# Fitting a nanobody to an AAA+ lid domain

The surface this nanobody covers is a helical face flanked by loops, with hydrophobic side chains interspersed among charged ones. It belongs to the lid domain of a vertebrate AAA ATPase. Every structure and every change in binding described here comes from computation, not experiment.

Target: MGQREQILKLILENESVDHSVNLVDVSRETDGFSGSDLREMCRDAALLCVRDFVHAQNDSPTEDFIRPIHQSDLQKAVGKMKKSKMAGGHGGLLHAALD

Starting nanobody: EVQLQASGGGLVQAGGSLRLSCAASGRITSDNIMAWFRQAPGKEREFVTAILLADGSTSYTDSVKGRFTISRDNAKNTVYLEMNSLKPEDTAVYYCATPELLGGGGRFRRGGGAYWGQGTQVTVSS

Folding the sequences together gives this model.
């Protein structure tokens, strides 16, 4: 809980993140996630920004081609990670919480 | 780290075809993208095309749509750019790139969290 929030802050400290992102809420939604799960989740959120660049209709990229990470990106990434953990079938590392 | 190696450039007559390759070494995850950019003399680098490695989704700048095709071979960590119906306006150095997703910004600008290959020169004569 508190450690997961700190890990999320460290993972994202050098990333372009929208100011409205609430990592406390993300940490609450990620009970049982390991540090590596949290990093993969944040990578998935960043990937959504990259996908928007690929799907973008605009043709005038500037210095900031790829948009900041928003709360919705993190929420989608949380959902994807939860589905992946359920589908893993190996008993996973679900009990490898950072508490 | 990721190293990208672009090849396949050359001199071709207008209307001709070329196939560029971008081979990646090092760790590229299958859910990232690979993109091609080009830079003509005296101009800023411009986006050409990209492919999402996980599902093969593609995007093309309007000036190349219908003439260029990007594809992937994930087993070889390689992306290809088939260029058909080439025009003199396509003359440029072509660069492949992949963003570093958590490496400081995830951007396709120099020094901004992307890996860039060496360019390969494409010259289209009239």
């Amino acid at each position: 809980m508190g450690q997961r929030e700190q890990i999320l802050k460290l993972i994202l400290e050098n990333e372009s993140v929208d100011h409205s992102v609430n990592l406390v809420d993300v940490s609450r939604e990620t009970d049982g996630f390991s540090g590596s799960d949290l990093r993969e989740m944040c990578r998935d959120a960043a990937l959504l920004c990259v996908r928007d660049f690929v799907h973008a209709q605009n043709d005038s990229p500037t210095e900031d081609f790829i948009r900041p990470i928003h709360q919705s990106d993190l929420q989608k990434a949380v959902g994807k990670m939860k589905k992946s953990k359920m589908a893993g079938g190996h008993g996973g590392l679900l009990h490898a919480a950072l508490d | 780290e990721v190293q990208l190696q672009a090849s396949g450039g050359g001199l071709v007559q207008a209307g001709g075809s070329l196939r560029l390759s971008c081979a990646a070494s090092g760790r590229i995850t299958s859910d990232n993208i690979m993109a091609w950019f080009r830079q003509a003399p005296g101009k800023e680098r411009e986006f050409v095309t990209a492919i999402l490695l996980a599902d093969g989704s593609t995007s093309y700048t309007d000036s190349v749509k219908g003439r260029f095709t990007i594809s992937r071979d994930n087993a070889k960590n390689t992306v290809y750019l088939e260029m058909n119906s080439l025009k003199p306006e396509d003359t440029a150095v072509y660069y492949c790139a992949t963003p570093e997703l958590l490496g400081g910004g995830g951007r396709f600008r120099r020094g901004g969290g992307a890996y860039w290959g060496q360019g390969t020169q494409v010259t289209v004569s009239s």

Numbering runs sequentially along each chain, not by an antibody scheme. At the start, the binder's CDR1 and CDR2 lie along the target helix carrying R43, L47, V50 and V54, while CDR3 reaches the target's E15 and the loop around D64. Substitutions are always in the binder, and each variant is compared with the current lead, initially the starting nanobody.

## L102D

Q: Assume L102D is introduced. Is binding predicted to drop?

A: Yes, it's predicted to drop. L102, in CDR3, rests against the target's E15, C42 and R43, while the aspartate variant cannot be placed reliably. Aspartate probably gives up nonpolar contact and brings a negative charge too near E15.

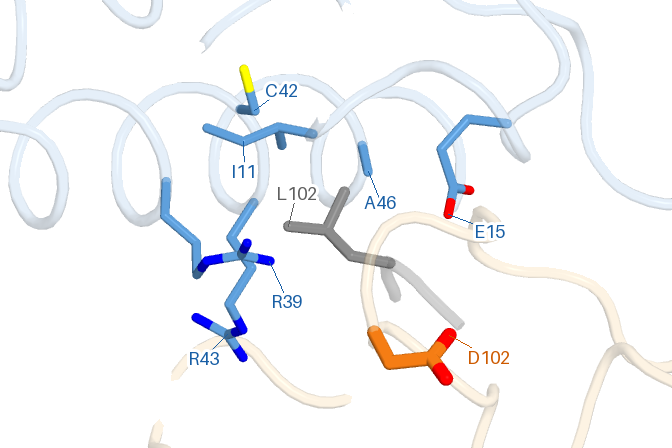
L102D laid onto the earlier pose near target E15, C42 and R43, with the old side chain gray, the new one orange and target residues blue. In every panel, a dashed line is a polar contact in that particular model; the text goes by what most predictions agree on, which may be fewer bonds.

## G106D+R107G+R110E

Q: Does G106D+R107G+R110E improve predicted binding, or is it a liability?

A: It improves predicted binding and becomes the current lead. Position 107 loses its hydrogen bond to target S16, D106 and G107 only graze target D64 and I66, and position 110 still has no lasting contact. The gains appear elsewhere: binder F47 meets target Q57, binder P99 meets target I66, and binder F108 forms a backbone hydrogen bond with target D64. CDR3 may be settling differently, but no single substitution can take the credit.

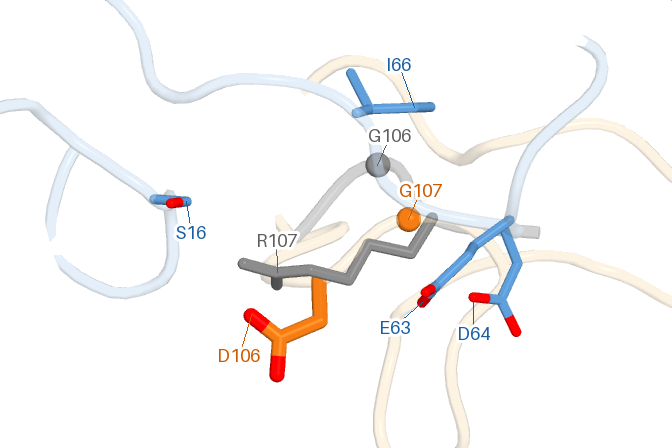
R107G and G106D beside target S16, D64 and I66.

## N32M+I33L+F108N

Q: Is the N32M+I33L+F108N variant expected to hold onto the target as well as before?

A: No, it's expected to hold on far less well, and no dependable pose emerges. In the lead, CDR1's N32 only brushes the target, but I33 touches target V50, F53 and V54, and CDR3's F108 touches target F53 and D64. Losing that aromatic ring is a plausible cause, though it isn't tested alone.

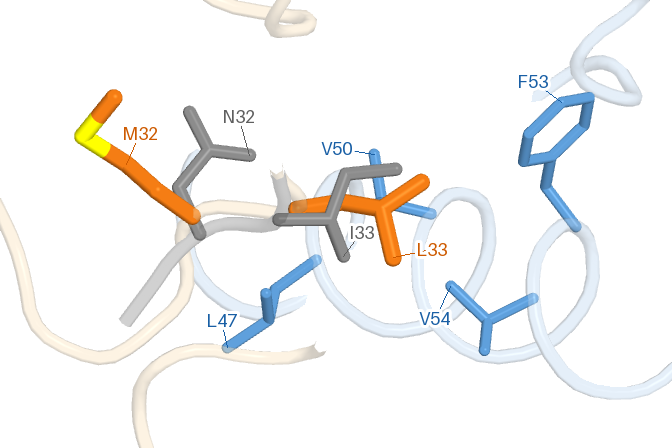
I33L and N32M laid onto the earlier pose near target L47, V50, F53 and V54.

## S59L

Q: Assume S59L is introduced. Is binding predicted to drop?

A: Yes, it's predicted to drop, and the pose becomes uncertain. S59, in CDR2, sits against target V54, Q57 and N58 and hydrogen-bonds to the V54 backbone. Leucine has no hydroxyl for that bond and may be too bulky for this particular pose.

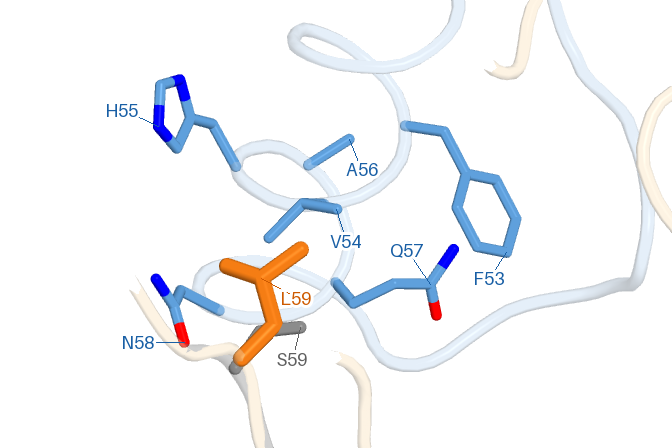
S59L laid onto the earlier pose near target V54, Q57 and N58.

## S59I+L102K

Q: Is S59I+L102K predicted to help binding, or is it a liability?

A: It's a large predicted liability, with no trustworthy pose. Isoleucine removes the serine's hydroxyl, while lysine puts a positive charge where L102 nestles among target I11, E15, C42 and R43. Either could contribute.

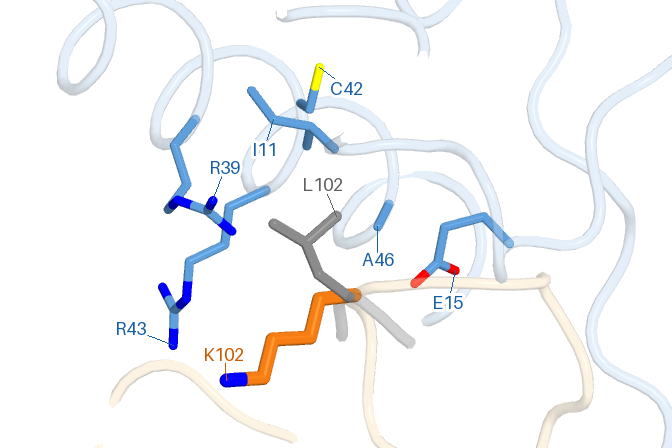
L102K laid onto the earlier pose among target I11, E15, C42 and R43.

## S59L+P99I+G107R

Q: In the model, does the S59L+P99I+G107R variant hold on as well as before?

A: Yes, and even better in the model, so it becomes the current lead. The pose shifts, and L59 trades the serine's hydrogen bond for contact with target V50, R51 and V54. In CDR3, the restored R107 lies against target D64 and F65, while I99 only grazes target I66, where proline touched both V50 and I66.

Binder D31 gains a salt bridge to target R39, and binder F37 reaches target F53. Binder I33 leaves target F53 and V54, and binder L52 leaves target R51. Since S59L alone fared worse, leucine's value seems to depend on its companions and the shifted pose.

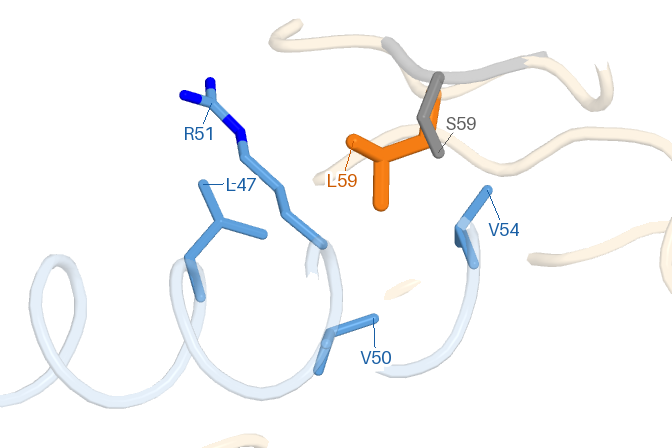
S59L near target V50, R51 and V54, with the old binder laid onto the new pose.

## L102Y

Q: Assume L102Y is introduced. Is binding predicted to drop?

A: Yes, it's predicted to drop sharply, leaving the pose in doubt. L102 now fills a pocket formed by target I11, E15, R39, C42 and R43. Tyrosine's larger, rigid ring probably doesn't fit.

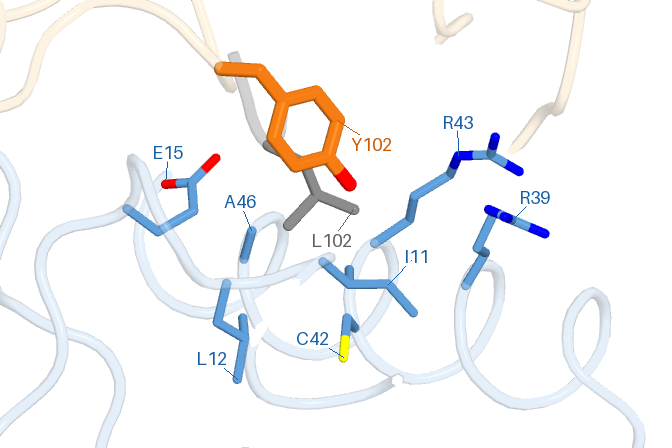
L102Y among target I11, E15, R39, C42 and R43.

## L59S+E100S+D106G

Q: Does L59S+E100S+D106G improve predicted binding, or is it a liability?

A: It's a serious predicted liability, and the binder can't be placed with confidence. E100 has no lasting target contact. L59, however, covers target V50, R51 and V54, and D106 leans on target F65 while bonding backbone to backbone with I66. Shrinking those side chains is the likelier cause.

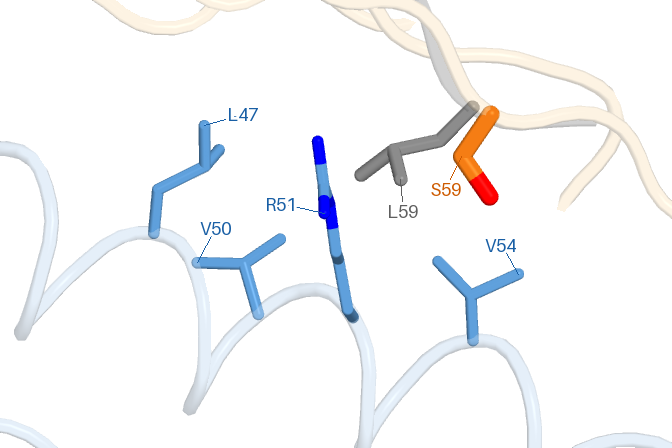
L59S laid onto the earlier pose near target V50, R51 and V54.

## D106I

Q: Is the D106I variant expected to hold on as well as before?

A: No, it's expected to hold on less well. The backbone bond to target I66 survives, but contact with target F65 goes. Binder L52 and A54 also leave target R43, although binder D62 gains a hydrogen bond to target N58. A more hydrophobic side chain apparently doesn't guarantee a better fit beside an aromatic ring.

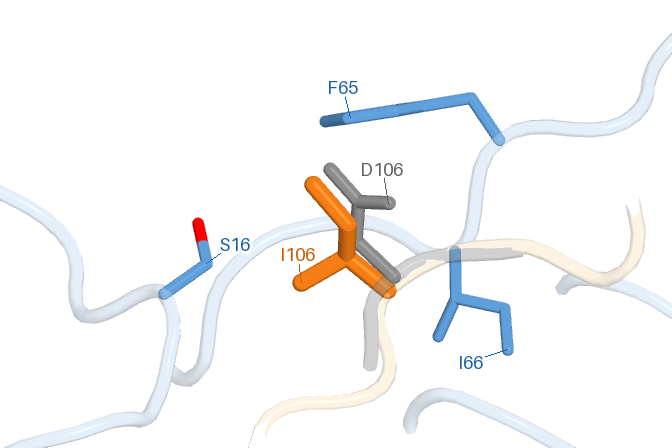
D106I beside target F65 and I66.

## R109G

Q: Assume R109G is introduced. Is binding predicted to drop?

A: No, it's predicted to rise, making this the current lead. In CDR3, the arginine's salt bridge with target D64 gives way to a hydrogen bond from the glycine backbone. Binder F47 gains a backbone hydrogen bond to target Q57, while binder I33 loses its hold on target V50. Exposed salt bridges are often worth little, and glycine may let the loop approach more closely.

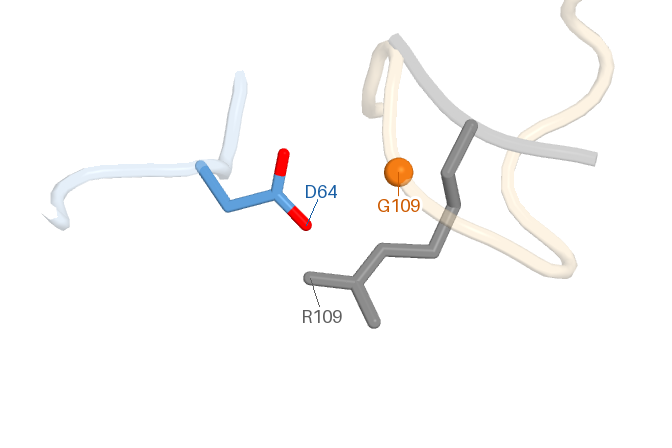
R109G beside target D64.

## L52P+L102P+G109V

Q: Is L52P+L102P+G109V predicted to help binding, or is it a liability?

A: It's a large predicted liability. In CDR2, position 52 moves from target R43 to L47. P102 loses target R39 and C42, along with a backbone hydrogen bond to E15, which fits proline's lack of a backbone NH. V109 touches target D64 without hydrogen-bonding to it. Binder F37 also leaves target F53, so the damage is widespread and hard to apportion.

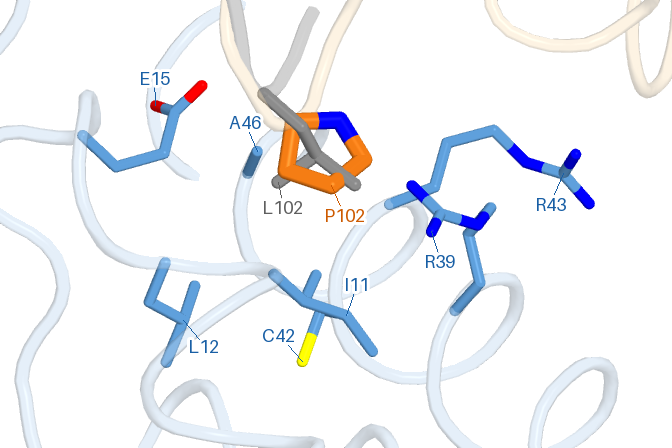
L102P among target I11, E15, R39, C42 and R43.

## T29S+I33L

Q: In the model, does the T29S+I33L variant hold on as well as before?

A: Yes, and even better in the model, so it becomes the current lead. Neither threonine nor serine at 29 keeps a target contact in this pose, but L33 settles against target V50, which isoleucine only skimmed. That may explain the gain, although the two CDR1 changes aren't separated. Some contacts lapse, including binder L101 with target A46 and binder F108 with target I66.

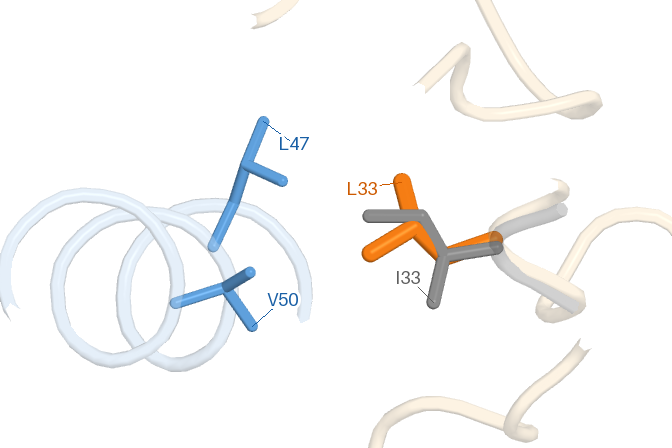
I33L beside target L47 and V50.

## D55W+S57F+G109Y

Q: Assume D55W+S57F+G109Y is introduced. Is binding predicted to drop?

A: Yes, it's predicted to drop steeply, with no reliable pose. In CDR2, D55 sits near the like-charged target D44, and S57 grazes target L47. Any relief from removing that charge may be outweighed by three bulky rings, one replacing the glycine that bonds to target D64.

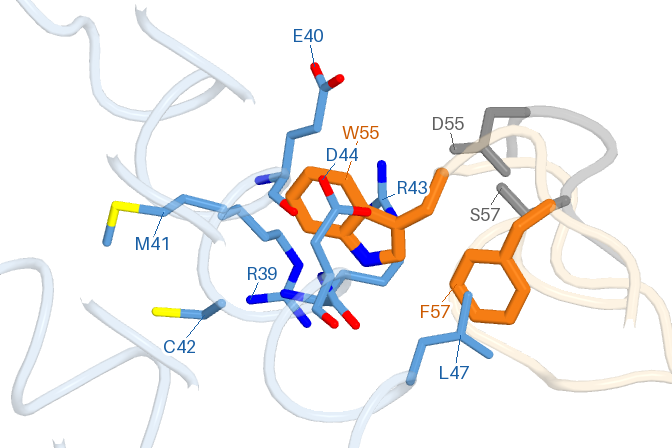
D55W and S57F laid onto the earlier pose near target R43, D44 and L47.

## L59S

Q: Does L59S improve predicted binding, or is it a liability?

A: It's a major predicted liability, and the pose is no longer dependable. Serine is too small to cover target V50, R51 and V54 as leucine does. The earlier pose favored serine over leucine here, but the shifted one appears to rely on this nonpolar contact.

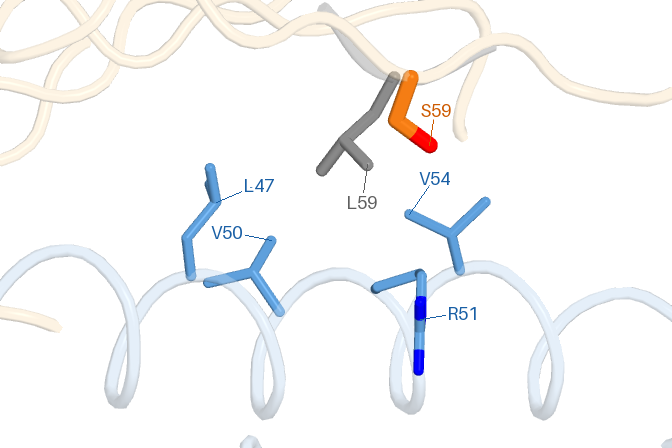
L59S laid onto the earlier pose near target V50, R51 and V54.

## D106G

Q: Is the D106G variant expected to hold on as well as before?

A: No, it's expected to hold on far less well. As with isoleucine, the backbone bond to target I66 stays and contact with F65 disappears. Binder L102 gains a backbone hydrogen bond to target E15, so contacts alone hardly explain a drop this large. Glycine may also leave the loop too flexible.

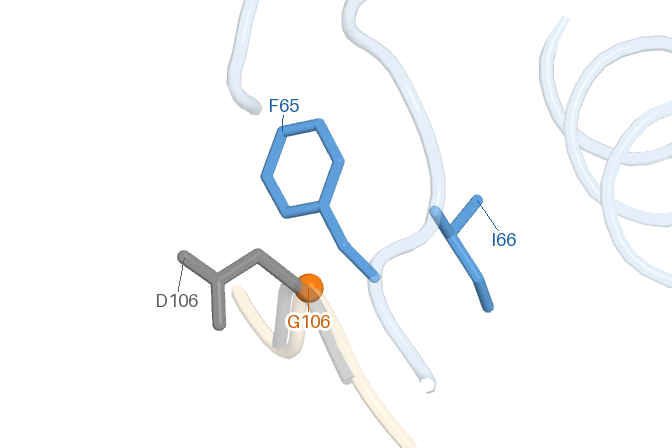
D106G beside target F65 and I66.

## I99L

Q: Assume I99L is introduced. Is binding predicted to drop?

A: No, it's predicted to stay about level, and the lead is unchanged. Both side chains only brush target I66, so their shape probably matters little. A new salt bridge between binder R107 and target D64 brings no clear benefit.

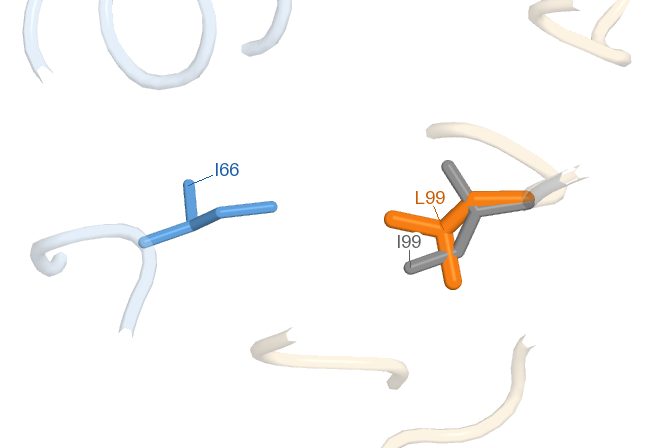
I99L beside target I66.

## L101E

Q: Is L101E predicted to help binding, or is it a liability?

A: It's a large predicted liability, leaving no credible pose. L101, in CDR3, lies against target R43 and L47. Glutamate might seem a natural partner for arginine, but this spot appears to need nonpolar contact with L47 and the arginine's hydrocarbon stem.

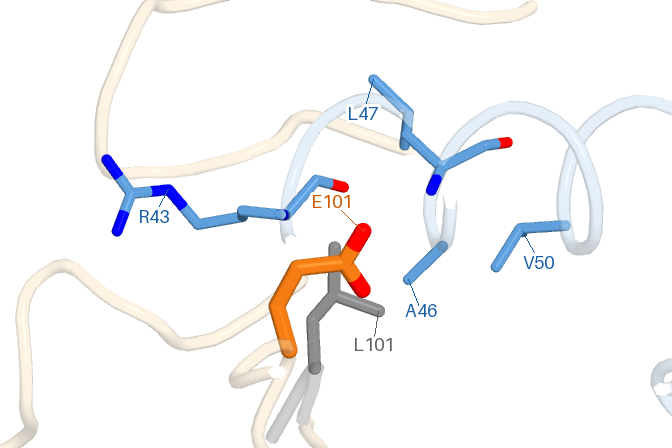
L101E laid onto the earlier pose near target R43 and L47.

## A54W+L102M+R107G

Q: In the model, does the A54W+L102M+R107G variant hold on as well as before?

A: No, its modelled hold is much weaker and its placement uncertain. Tryptophan may crowd target R43, which CDR2's small A54 touches. Methionine changes the shape filling the pocket at target I11 and C42, and glycine removes the side chain lying against target D64 and F65. Any of these could be responsible.

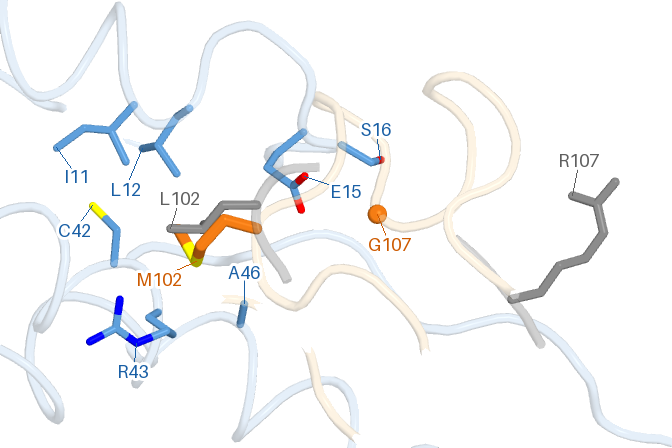
L102M and R107G laid onto the earlier pose near target I11, E15, C42 and R43.

## L33I+L59S+D106G

Q: Assume L33I+L59S+D106G is introduced. Is binding predicted to drop?

A: Yes, it's predicted to drop sharply. I33 still touches target V50, but S59 keeps only target V54, and G106 loses target F65. The pose shifts, pulling binder F37 off target F53 and binder L52 off target R43. L59S and D106G are each costly alone, so they probably account for much of the loss.

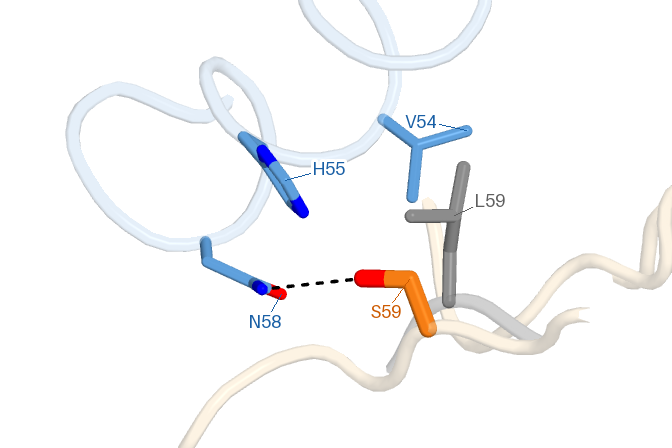
L59S near target V54, H55 and N58, with the old binder laid onto the new pose.

## T29S+I33L+S59L+P99I+G106D+R109G+R110E

The best design overall carries these substitutions, with R107 back as it began. It is predicted to bind far better than the starting nanobody, and its interface is modelled with confidence.

Final nanobody: EVQLQASGGGLVQAGGSLRLSCAASGRISSDNLMAWFRQAPGKEREFVTAILLADGSTLYTDSVKGRFTISRDNAKNTVYLEMNSLKPEDTAVYYCATIELLGGGDRFGEGGGAYWGQGTQVTVSS

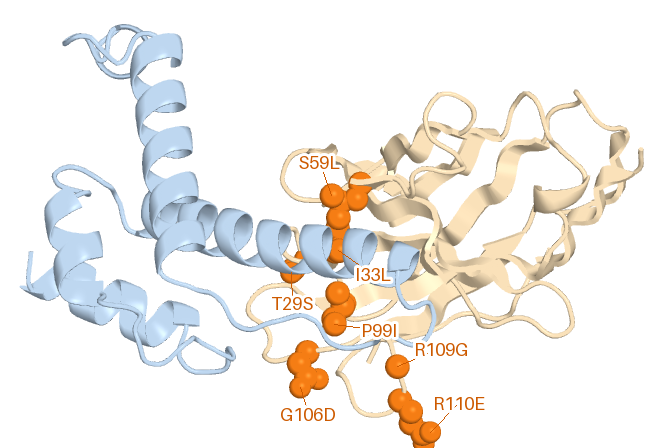
The final complex, with the target pale blue, the binder pale orange and side chains that differ from the start as orange spheres.

## What this target wants from a binder

The predictions favor nonpolar side chains of moderate size along the target's helical face. Binder L102 fills the pocket between target I11, E15, R39, C42 and R43, and every variant replacing it fares worse. Binder L101 covers target R43 and L47. Binder L59, in the shifted pose, covers target V50, R51 and V54, with binder L33 also on V50. Binder F37, F47 and F108 surround target F53.

At the flanking loops, the predictions favor close backbone contact. Binder G103 and G104 hydrogen-bond to target E15, binder G109 to target D64, and binder D106 to target I66. Aspartate at 106, which also touches target F65, does better than glycine or isoleucine. Binder D31 forms salt bridges with target R39 and R43, though it is never varied.

The predictions argue against acidic residues at binder 101 or 102, an aromatic ring at 102, and a return to serine at 59 once the pose has shifted. Added bulk in CDR2 at 54, 55 and 57 also looks risky, although it is tested only in combinations.